# Fitting a helical minibinder to a MoaD/ThiS family protein

This site, on a MoaD/ThiS family protein from a Candidatus Bathyarchaeota archaeon, mixes hydrophobic strands and loops with charged side chains and exposed backbone. A binder has to cover the greasy surface without stranding polar groups away from water. All structures and binding outcomes here are computed rather than measured, so they may be mistaken.

Target sequence: MTDISKEFGEDVVIDRTSENMKVKIRYLDRTMELFGLPTDQREETIHLSDKSLYRDILEKISEKFSQANKNKNIEEYHIFNDIVVFSKGRILETIKKKPIDHPEIVIAPLVAGG

Starting binder, 91 residues: GEEERLKYLTKEIKYYSKLVKELRKAVKKMKNPKLKKLAKKELKEAVYNLKKQIMEKLAVTYEMYGEDALEEVIAKLKEPLEEVKEAIAAL

Predicted starting complex, target first:
Amino acid sequence: MTDISKEFGEDVVIDRTSENMKVKIRYLDRTMELFGLPTDQREETIHLSDKSLYRDILEKISEKFSQANKNKNIEEYHIFNDIVVFSKGRILETIKKKPIDHPEIVIAPLVAGG
Amino acid sequence: GEEERLKYLTKEIKYYSKLVKELRKAVKKMKNPKLKKLAKKELKEAVYNLKKQIMEKLAVTYEMYGEDALEEVIAKLKEPLEEVKEAIAAL
Repeated sequence: MTDISKEFGEDVVIDRTSENMKVKIRYLDRTMELFGLPTDQREETIHLSDKSLYRDILEKISEKFSQANKNKNIEEYHIFNDIVVFSKGRILETIKKKPIDHPEIVIAPLVAGG
Repeated sequence: GEEERLKYLTKEIKYYSKLVKELRKAVKKMKNPKLKKLAKKELKEAVYNLKKQIMEKLAVTYEMYGEDALEEVIAKLKEPLEEVKEAIAAL
């Protein structure tokens, strides 16, 4: 009983039970402002596939920065000069090729506050 | 353990912060184009190492001691962080 969807042609069942992974982002200090978020929003949940790597989180962060700043001439490359992204004491850039095993991410500033 | 790693990172940050300062002065005073290019290459590597060690110290500090400790460490690293920013802009 495994091929019911093939009886009627183009009805391909996409496996949506492949487990959307919830990734929690914690914004330390005022880093949420870089993403156009209210200063009282200290956390955010994003969704990635269960097979995602840590670099997919970095790509998502870059996309969020670009979206928040689309009316400005800001290069995506520059966001990671101003923040550090880490999980469980590990810098995401260092572990970016590994599957996500600790989906709790911290964003902290790389600039001293004033 | 992690405390020894933090001591190592603190020592390395002090070393590379001083090295970056010295290399920036050398690049500024260098007149020979070949030597200036070599000095800029060494400066780029020292800045990269300094930045990486600061990031690692922040990540480990948060893991061991939490957000309040991280904010304190960022404040104490003001001079190295400004040095990295200025050196990147000069490169």

The binder meets the target with helices 2 and 3. Each design is made from the best one so far, called the incumbent, and compared with it. Edits carry forward only when a design comes out ahead.

## The hydrophobic middle and the helices around it

Binder L81, on helix 3, rests against target L110. What does L to F at position 81 do?

Prediction: The design comes out behind. The ring reaches target L110 and V111, but binder K78 loses its contact with target A112. The extra bulk may disturb how helix 3 lies along this loop.

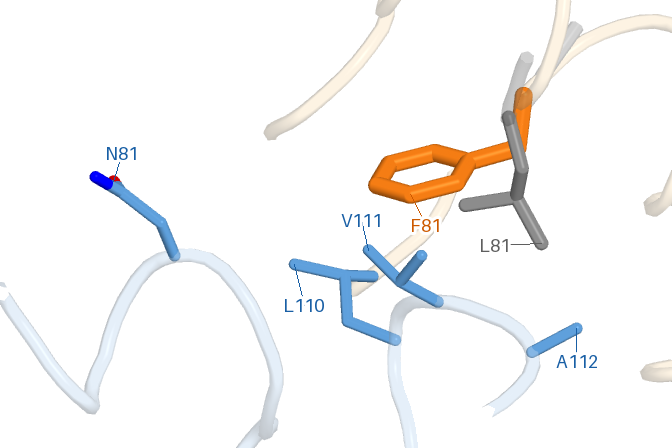
L to F at position 81, with the old side chain gray, the new one orange, and target N81, L110, V111 and A112 blue. Dashes in these pictures mark polar contacts in a single prediction; some don't hold up in repeat predictions, and the text doesn't count them.

On helix 2, binder M55 covers target V84, I91 and L110, binder V60 grazes target G89, and binder Y62 lies against target L28, F86 and V106. What follows from M to Y at position 55, V to L at position 60 and Y to I at position 62?

Prediction: It falls far behind, and the binder cannot be placed reliably. Reshaping two central contacts may spoil the fit, though no single edit can be blamed.

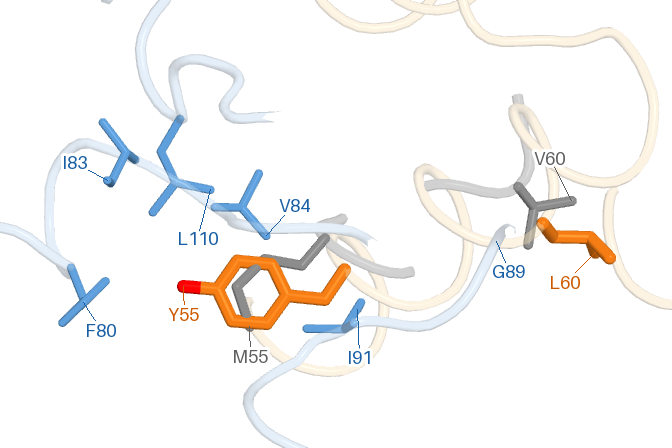
M to Y at position 55 and V to L at position 60, with target V84, G89, I91 and L110.

How does M to W at position 55 fare alone, replacing the methionine that touches target V84, I91 and L110?

Prediction: This design trails far behind. Tryptophan keeps those partners and adds target F80 and E93, while binder L58 meets target V84. Despite the wider contact, the rigid double ring probably crowds a space suited to a flexible chain.

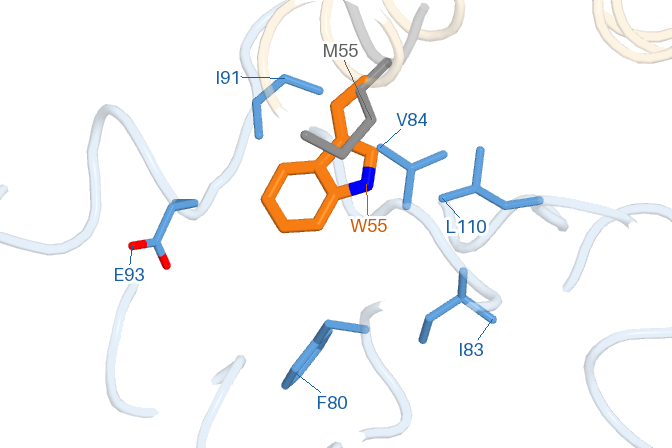
M to W at position 55, with target F80, V84, I91, E93 and L110.

Binder E56 brushes target I91, binder L70 skims target L28, F86 and A108, and binder I74 sits on target P109 and A112. What about E to K at position 56, L to P at position 70 and I to L at position 74?

Prediction: The combination lands far behind, with no dependable arrangement of the complex. Proline lacks the backbone NH that helices use for hydrogen bonding, so distortion of helix 3 is plausible, although that edit is not isolated.

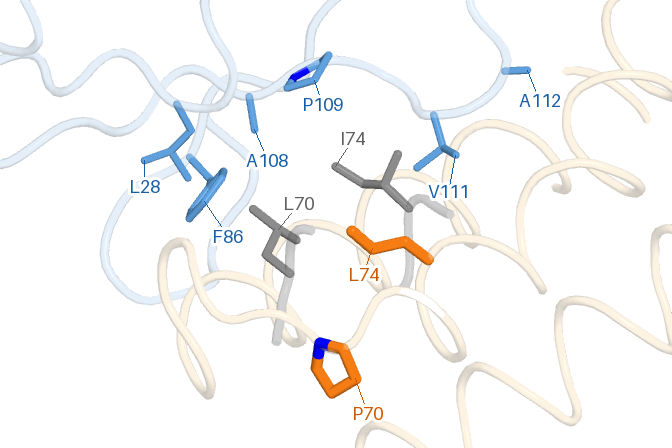
I to L at position 74 and L to P at position 70, with target L28, F86, P109 and A112.

Binder I54, on helix 2, only just reaches target L110. What happens with I to P at position 54?

Prediction: It finishes behind the incumbent. Proline makes no lasting target contact, and binder K78 leaves target A112. The cost likely comes from straining the helix.

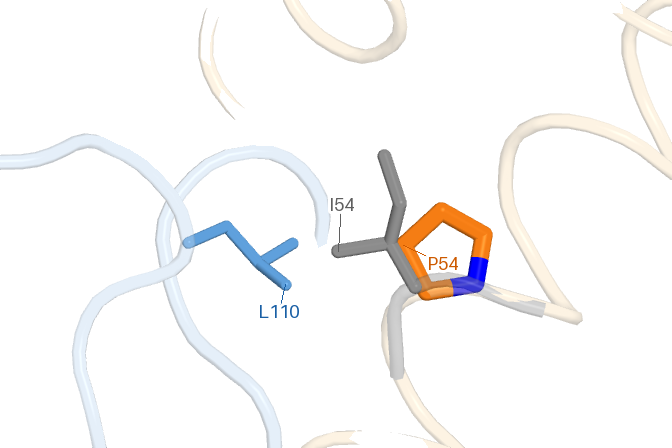
I to P at position 54, with target L110.

Binder Q53 has no regular target partner, binder M55 meets target V84, I91 and L110, and binder I74 meets target P109 and A112. What comes of Q to Y at position 53, M to K at position 55 and I to Y at position 74?

Prediction: The design comes out ahead and becomes the incumbent, with all three edits. Binder Y53 stays off the target, and K55 keeps methionine's partners, presumably through its hydrocarbon stem. Binder Y74 leans on target P109 and hydrogen bonds to its backbone, while binder L81 replaces K78 against target A112. The new bond may help, but the credit cannot be divided.

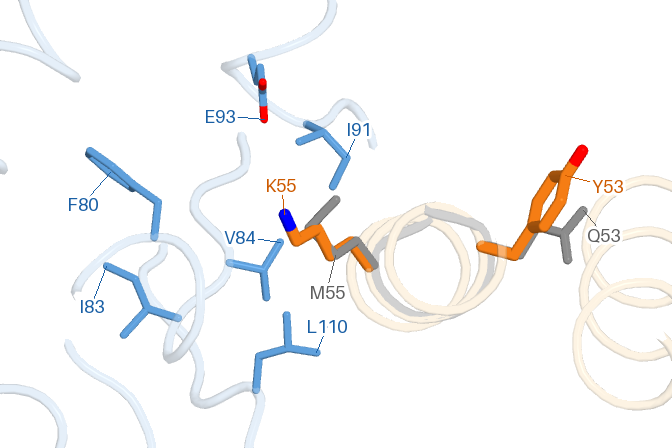
M to K at position 55 and Q to Y at position 53, with target V84, I91, E93 and L110.

## Polar contacts and the face of helix 3

Binder K51 hydrogen bonds to target N81, binder Y74 bonds to the backbone of target P109, and binder K85 grazes target G113. How do K to Y at position 51, Y to N at position 74 and K to T at position 85 fare?

Prediction: They put the design far behind. The binder moves, its Y51 bonding to the backbone of target N81, and its K55 to target E93 and the backbone of target F80. Binder N74 and T85 hold no contact. Asparagine may be too short to stand in for tyrosine.

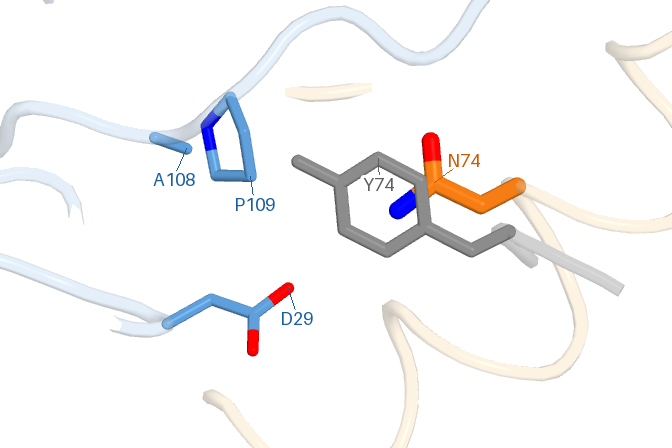
Y to N at position 74, with target D29, A108 and P109.

Binder A59 nestles against target F86 and G89, binder V60 skims that glycine, and binder E67 touches target L28 and forms salt bridges with target R26 and R42. What results from A to L at position 59, V to Y at position 60 and E to D at position 67?

Prediction: The result is far behind. Leucine adds target R90 and I91, tyrosine finds no partner, and the shorter aspartate keeps only target R26. Binder E63 also loses its salt bridge to target K88. Lost charge pairing may outweigh the added packing.

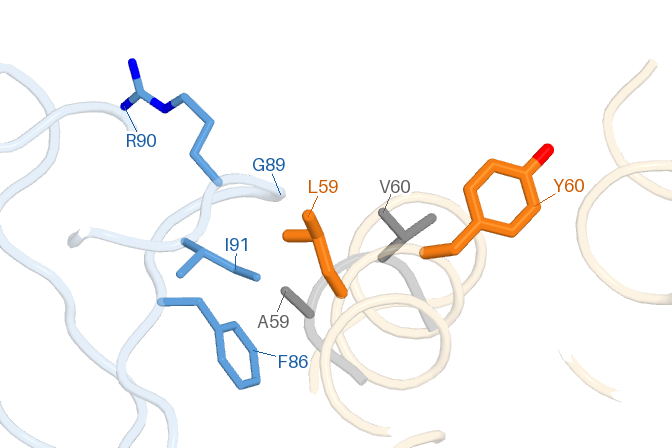
A to L at position 59 and V to Y at position 60, with target F86, G89, R90 and I91.

Binder K78 now makes no consistent target contact. What does K to V at position 78 change?

Prediction: The design drops far behind. Valine also stays off the target, yet helix 2 contacts rearrange: binder K51 trades target N81 for D82, and binder K55 loses target I91. Contacts at position 78 do not explain this; valine's low helix preference might.

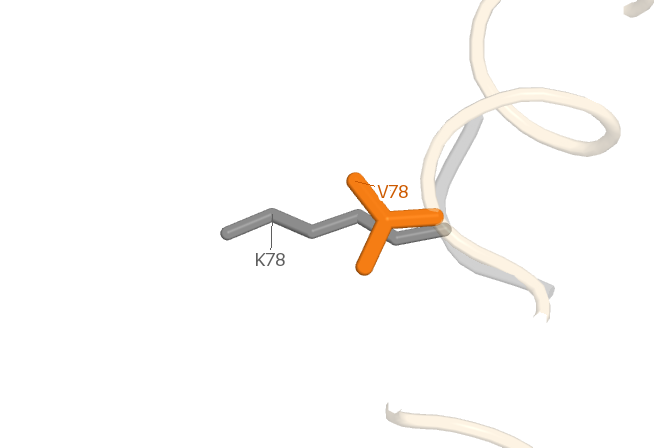
K to V at position 78, with the old binder overlaid on the new pose and no target residue near enough to draw.

Binder Y74 bonds to target P109, binder L81 touches target A112, and binder E82 has no stable partner. What about Y to F at position 74, L to Y at position 81 and E to Q at position 82?

Prediction: This one comes out behind. Phenylalanine touches target D29 and P109 but has no hydroxyl for the backbone bond. Binder Y81 makes that bond instead and meets target L110 and V111, while binder Q82 brushes target A112. The relocated bond apparently does not make up for the other changes.

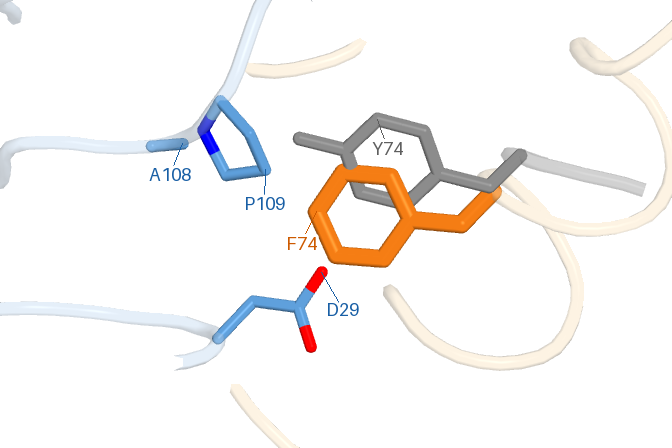
Y to F at position 74, with target D29, A108 and P109.

## Helix 2 along target G89 and I91

Binder K52 has no persistent contact with the target. What is the effect of K to F at position 52?

Prediction: The design moves ahead, and F52 joins the incumbent. The ring lies against target I91 and T94, probably extending the covered hydrophobic surface. Here the gain belongs to one edit.

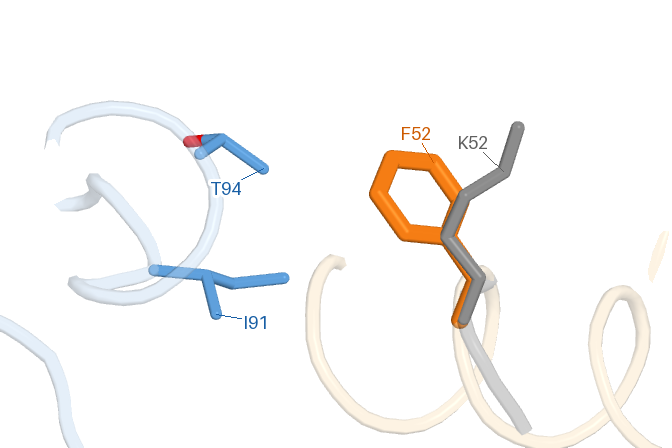
K to F at position 52, with target I91 and T94.

With binder A59 against target F86 and G89, how does A to L at position 59 do alone?

Prediction: It ends up behind. Leucine touches target F86 and I91, and the binder repositions, parting its F52 from target I91 and its K55 from target L110. A larger side chain seems to hinder close approach to the glycine.

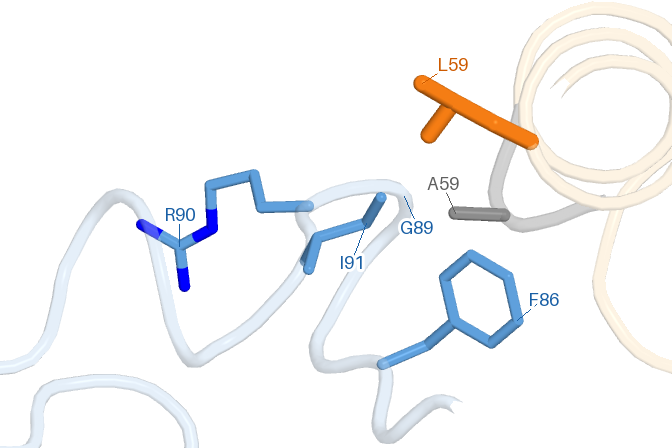
A to L at position 59, with target F86, G89, R90 and I91.

Binder E56 now rests on target I91, binder A59 on target F86 and G89, and binder E63 on target G89 and its salt-bridge partner K88. What follows from E to K at position 56, A to R at position 59 and E to A at position 63?

Prediction: Together they leave the design far behind. Binder K56 and A63 lose contact, while arginine meets target F86 and I91 in a displaced complex. Crowding and added positive charge near target K88 could both contribute.

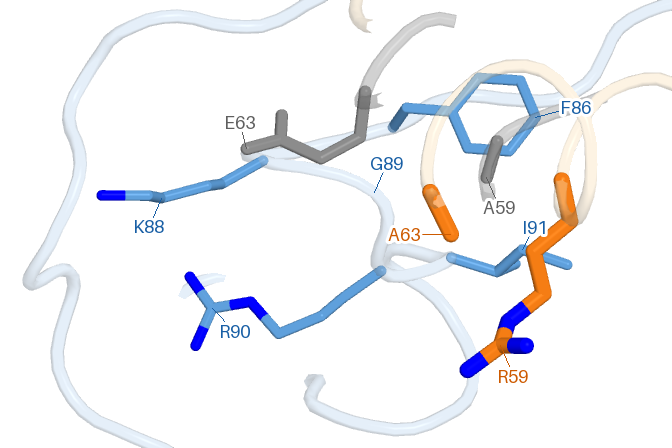
A to R at position 59 and E to A at position 63, with target F86, K88, G89 and I91.

Binder K55 spans target V84, I91 and L110, binder L81 now lines target L110, V111 and A112, and the binder's terminal L91 has no regular partner. What comes of K to I at position 55, L to V at position 81 and L to D at position 91?

Prediction: It comes out far behind. Isoleucine loses target L110 and valine keeps only target V111, although binder Y74 and K85 gain contacts on that loop. The shorter, branched side chains may leave the target leucine poorly covered.

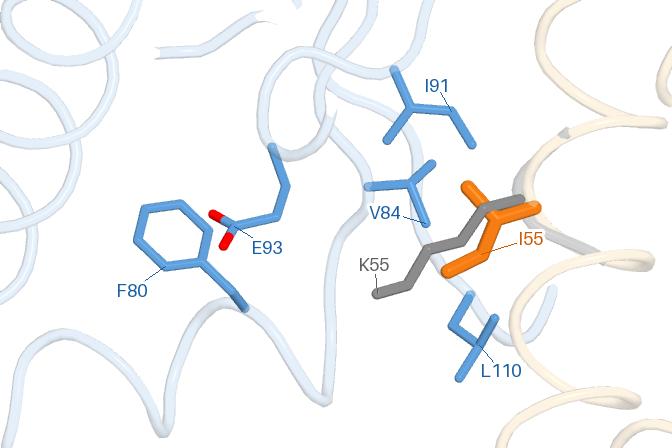
K to I at position 55, with target V84, I91 and L110.

What does A to R at position 59 do alone, replacing the methyl group against target F86 and G89?

Prediction: The design falls far behind. Arginine meets target F86 and I91 as the binder resettles, its F52 leaving target I91 and its Y62 leaving target L28. As with leucine, lack of room is the likely cause.

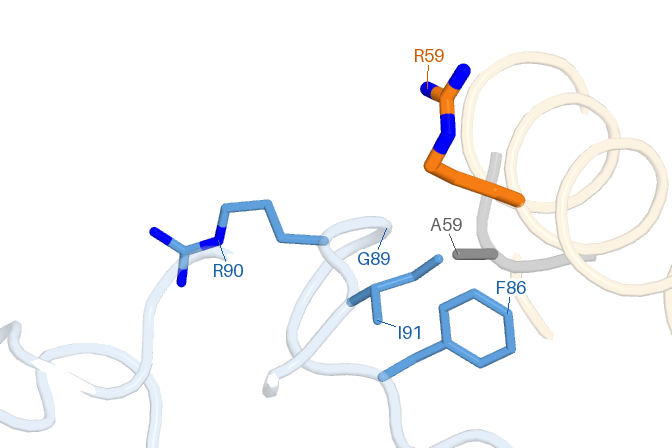
A to R at position 59, with target F86, G89, R90 and I91.

## The patch around target L28 and F86, and its edges

Binder I54 lightly touches target L110, binder L58 skims target V84, F86, P109 and L110, and binder L70 grazes target L28. How do I to L at position 54, L to M at position 58 and L to W at position 70 fare?

Prediction: They finish behind. Leucine has no partner, methionine presses on target V84, and tryptophan covers target L28 and A108. The hydrogen bonds from binder K51 and Y74 disappear, suggesting that the new packing unsettles the fit elsewhere.

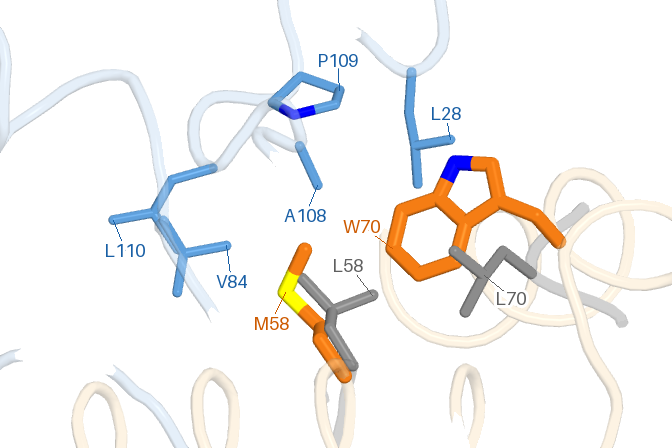
L to M at position 58 and L to W at position 70, with target L28, V84 and A108.

Binder K51 bonds to target N81, binder F52 covers target I91 and T94, and binder Y62 covers target L28, F86 and V106. What about K to V at position 51, F to Y at position 52 and Y to H at position 62?

Prediction: The design comes out about level, so the incumbent stays. Valine loses the hydrogen bond, tyrosine keeps target I91, and histidine keeps target F86 and V106. Retaining rings may preserve enough of the packing.

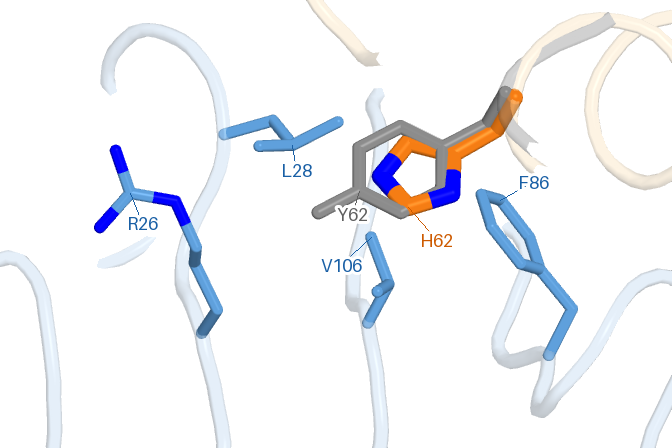
Y to H at position 62, with target R26, L28, F86 and V106.

Binder Y62 still lies on target L28, F86 and V106. What happens with Y to L at position 62?

Prediction: It lands far behind. Leucine touches target F86, K88 and V106 but not L28, and binder F52 loses target I91. Since histidine also gives up target L28 in a level design, the missing flat ring is the likelier problem.

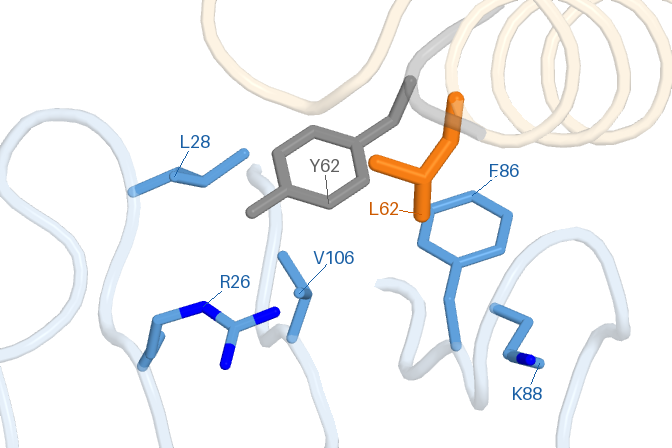
Y to L at position 62, with target L28, F86, K88 and V106.

Binder Y48 has no settled partner, binder F52 meets target I91 and T94, and binder E63 touches target G89 and pairs with target K88. What results from Y to K at position 48, F to L at position 52 and E to W at position 63?

Prediction: It roughly ties with the incumbent, which stays. Lysine remains off the target, and leucine only grazes target I91, E93 and T94. Tryptophan gives up the salt bridge but covers target K88, G89 and H102, perhaps offsetting the losses.

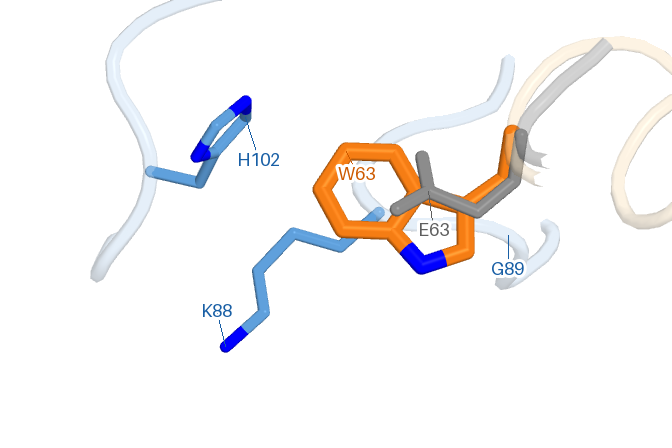
E to W at position 63, with target K88, G89 and H102.

## The whole interface

The best design carries Q to Y at position 53, M to K at position 55, I to Y at position 74 and K to F at position 52. It comes out far ahead of the start in the prediction, with a confidently modelled interface.

Final sequence: GEEERLKYLTKEIKYYSKLVKELRKAVKKMKNPKLKKLAKKELKEAVYNLKFYIKEKLAVTYEMYGEDALEEVYAKLKEPLEEVKEAIAAL

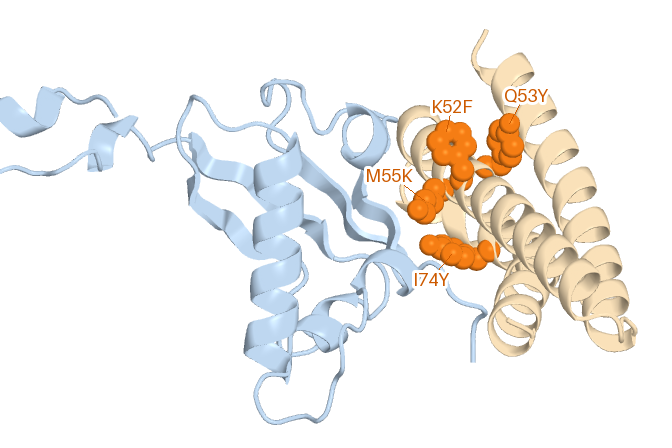
The final complex, with the target pale blue, the binder pale orange and side chains that differ from the start as orange spheres.

On binder helix 2, the predictions favor phenylalanine at 52 against target I91 and T94, and a long, flexible chain at 55 across target V84, I91 and L110. They also favor a small alanine at 59 beside target G89 and a ring at 62 over target F86 and V106.

On helix 3, they favor glutamate at 67 near target R26 and R42, tyrosine at 74 bonding to the backbone of target P109, and leucine at 81 along target L110 to A112. The evidence for 67 and 74 comes only from combined edits. The polar contacts of binder K51 and E63 appear more negotiable, since each is lost in a level design.

The predictions argue against bulk at 59, large rings at 55 or 81, proline within the helices and valine at 78. Touching more of this target does not by itself improve predicted binding, and an added contact often displaces an existing one.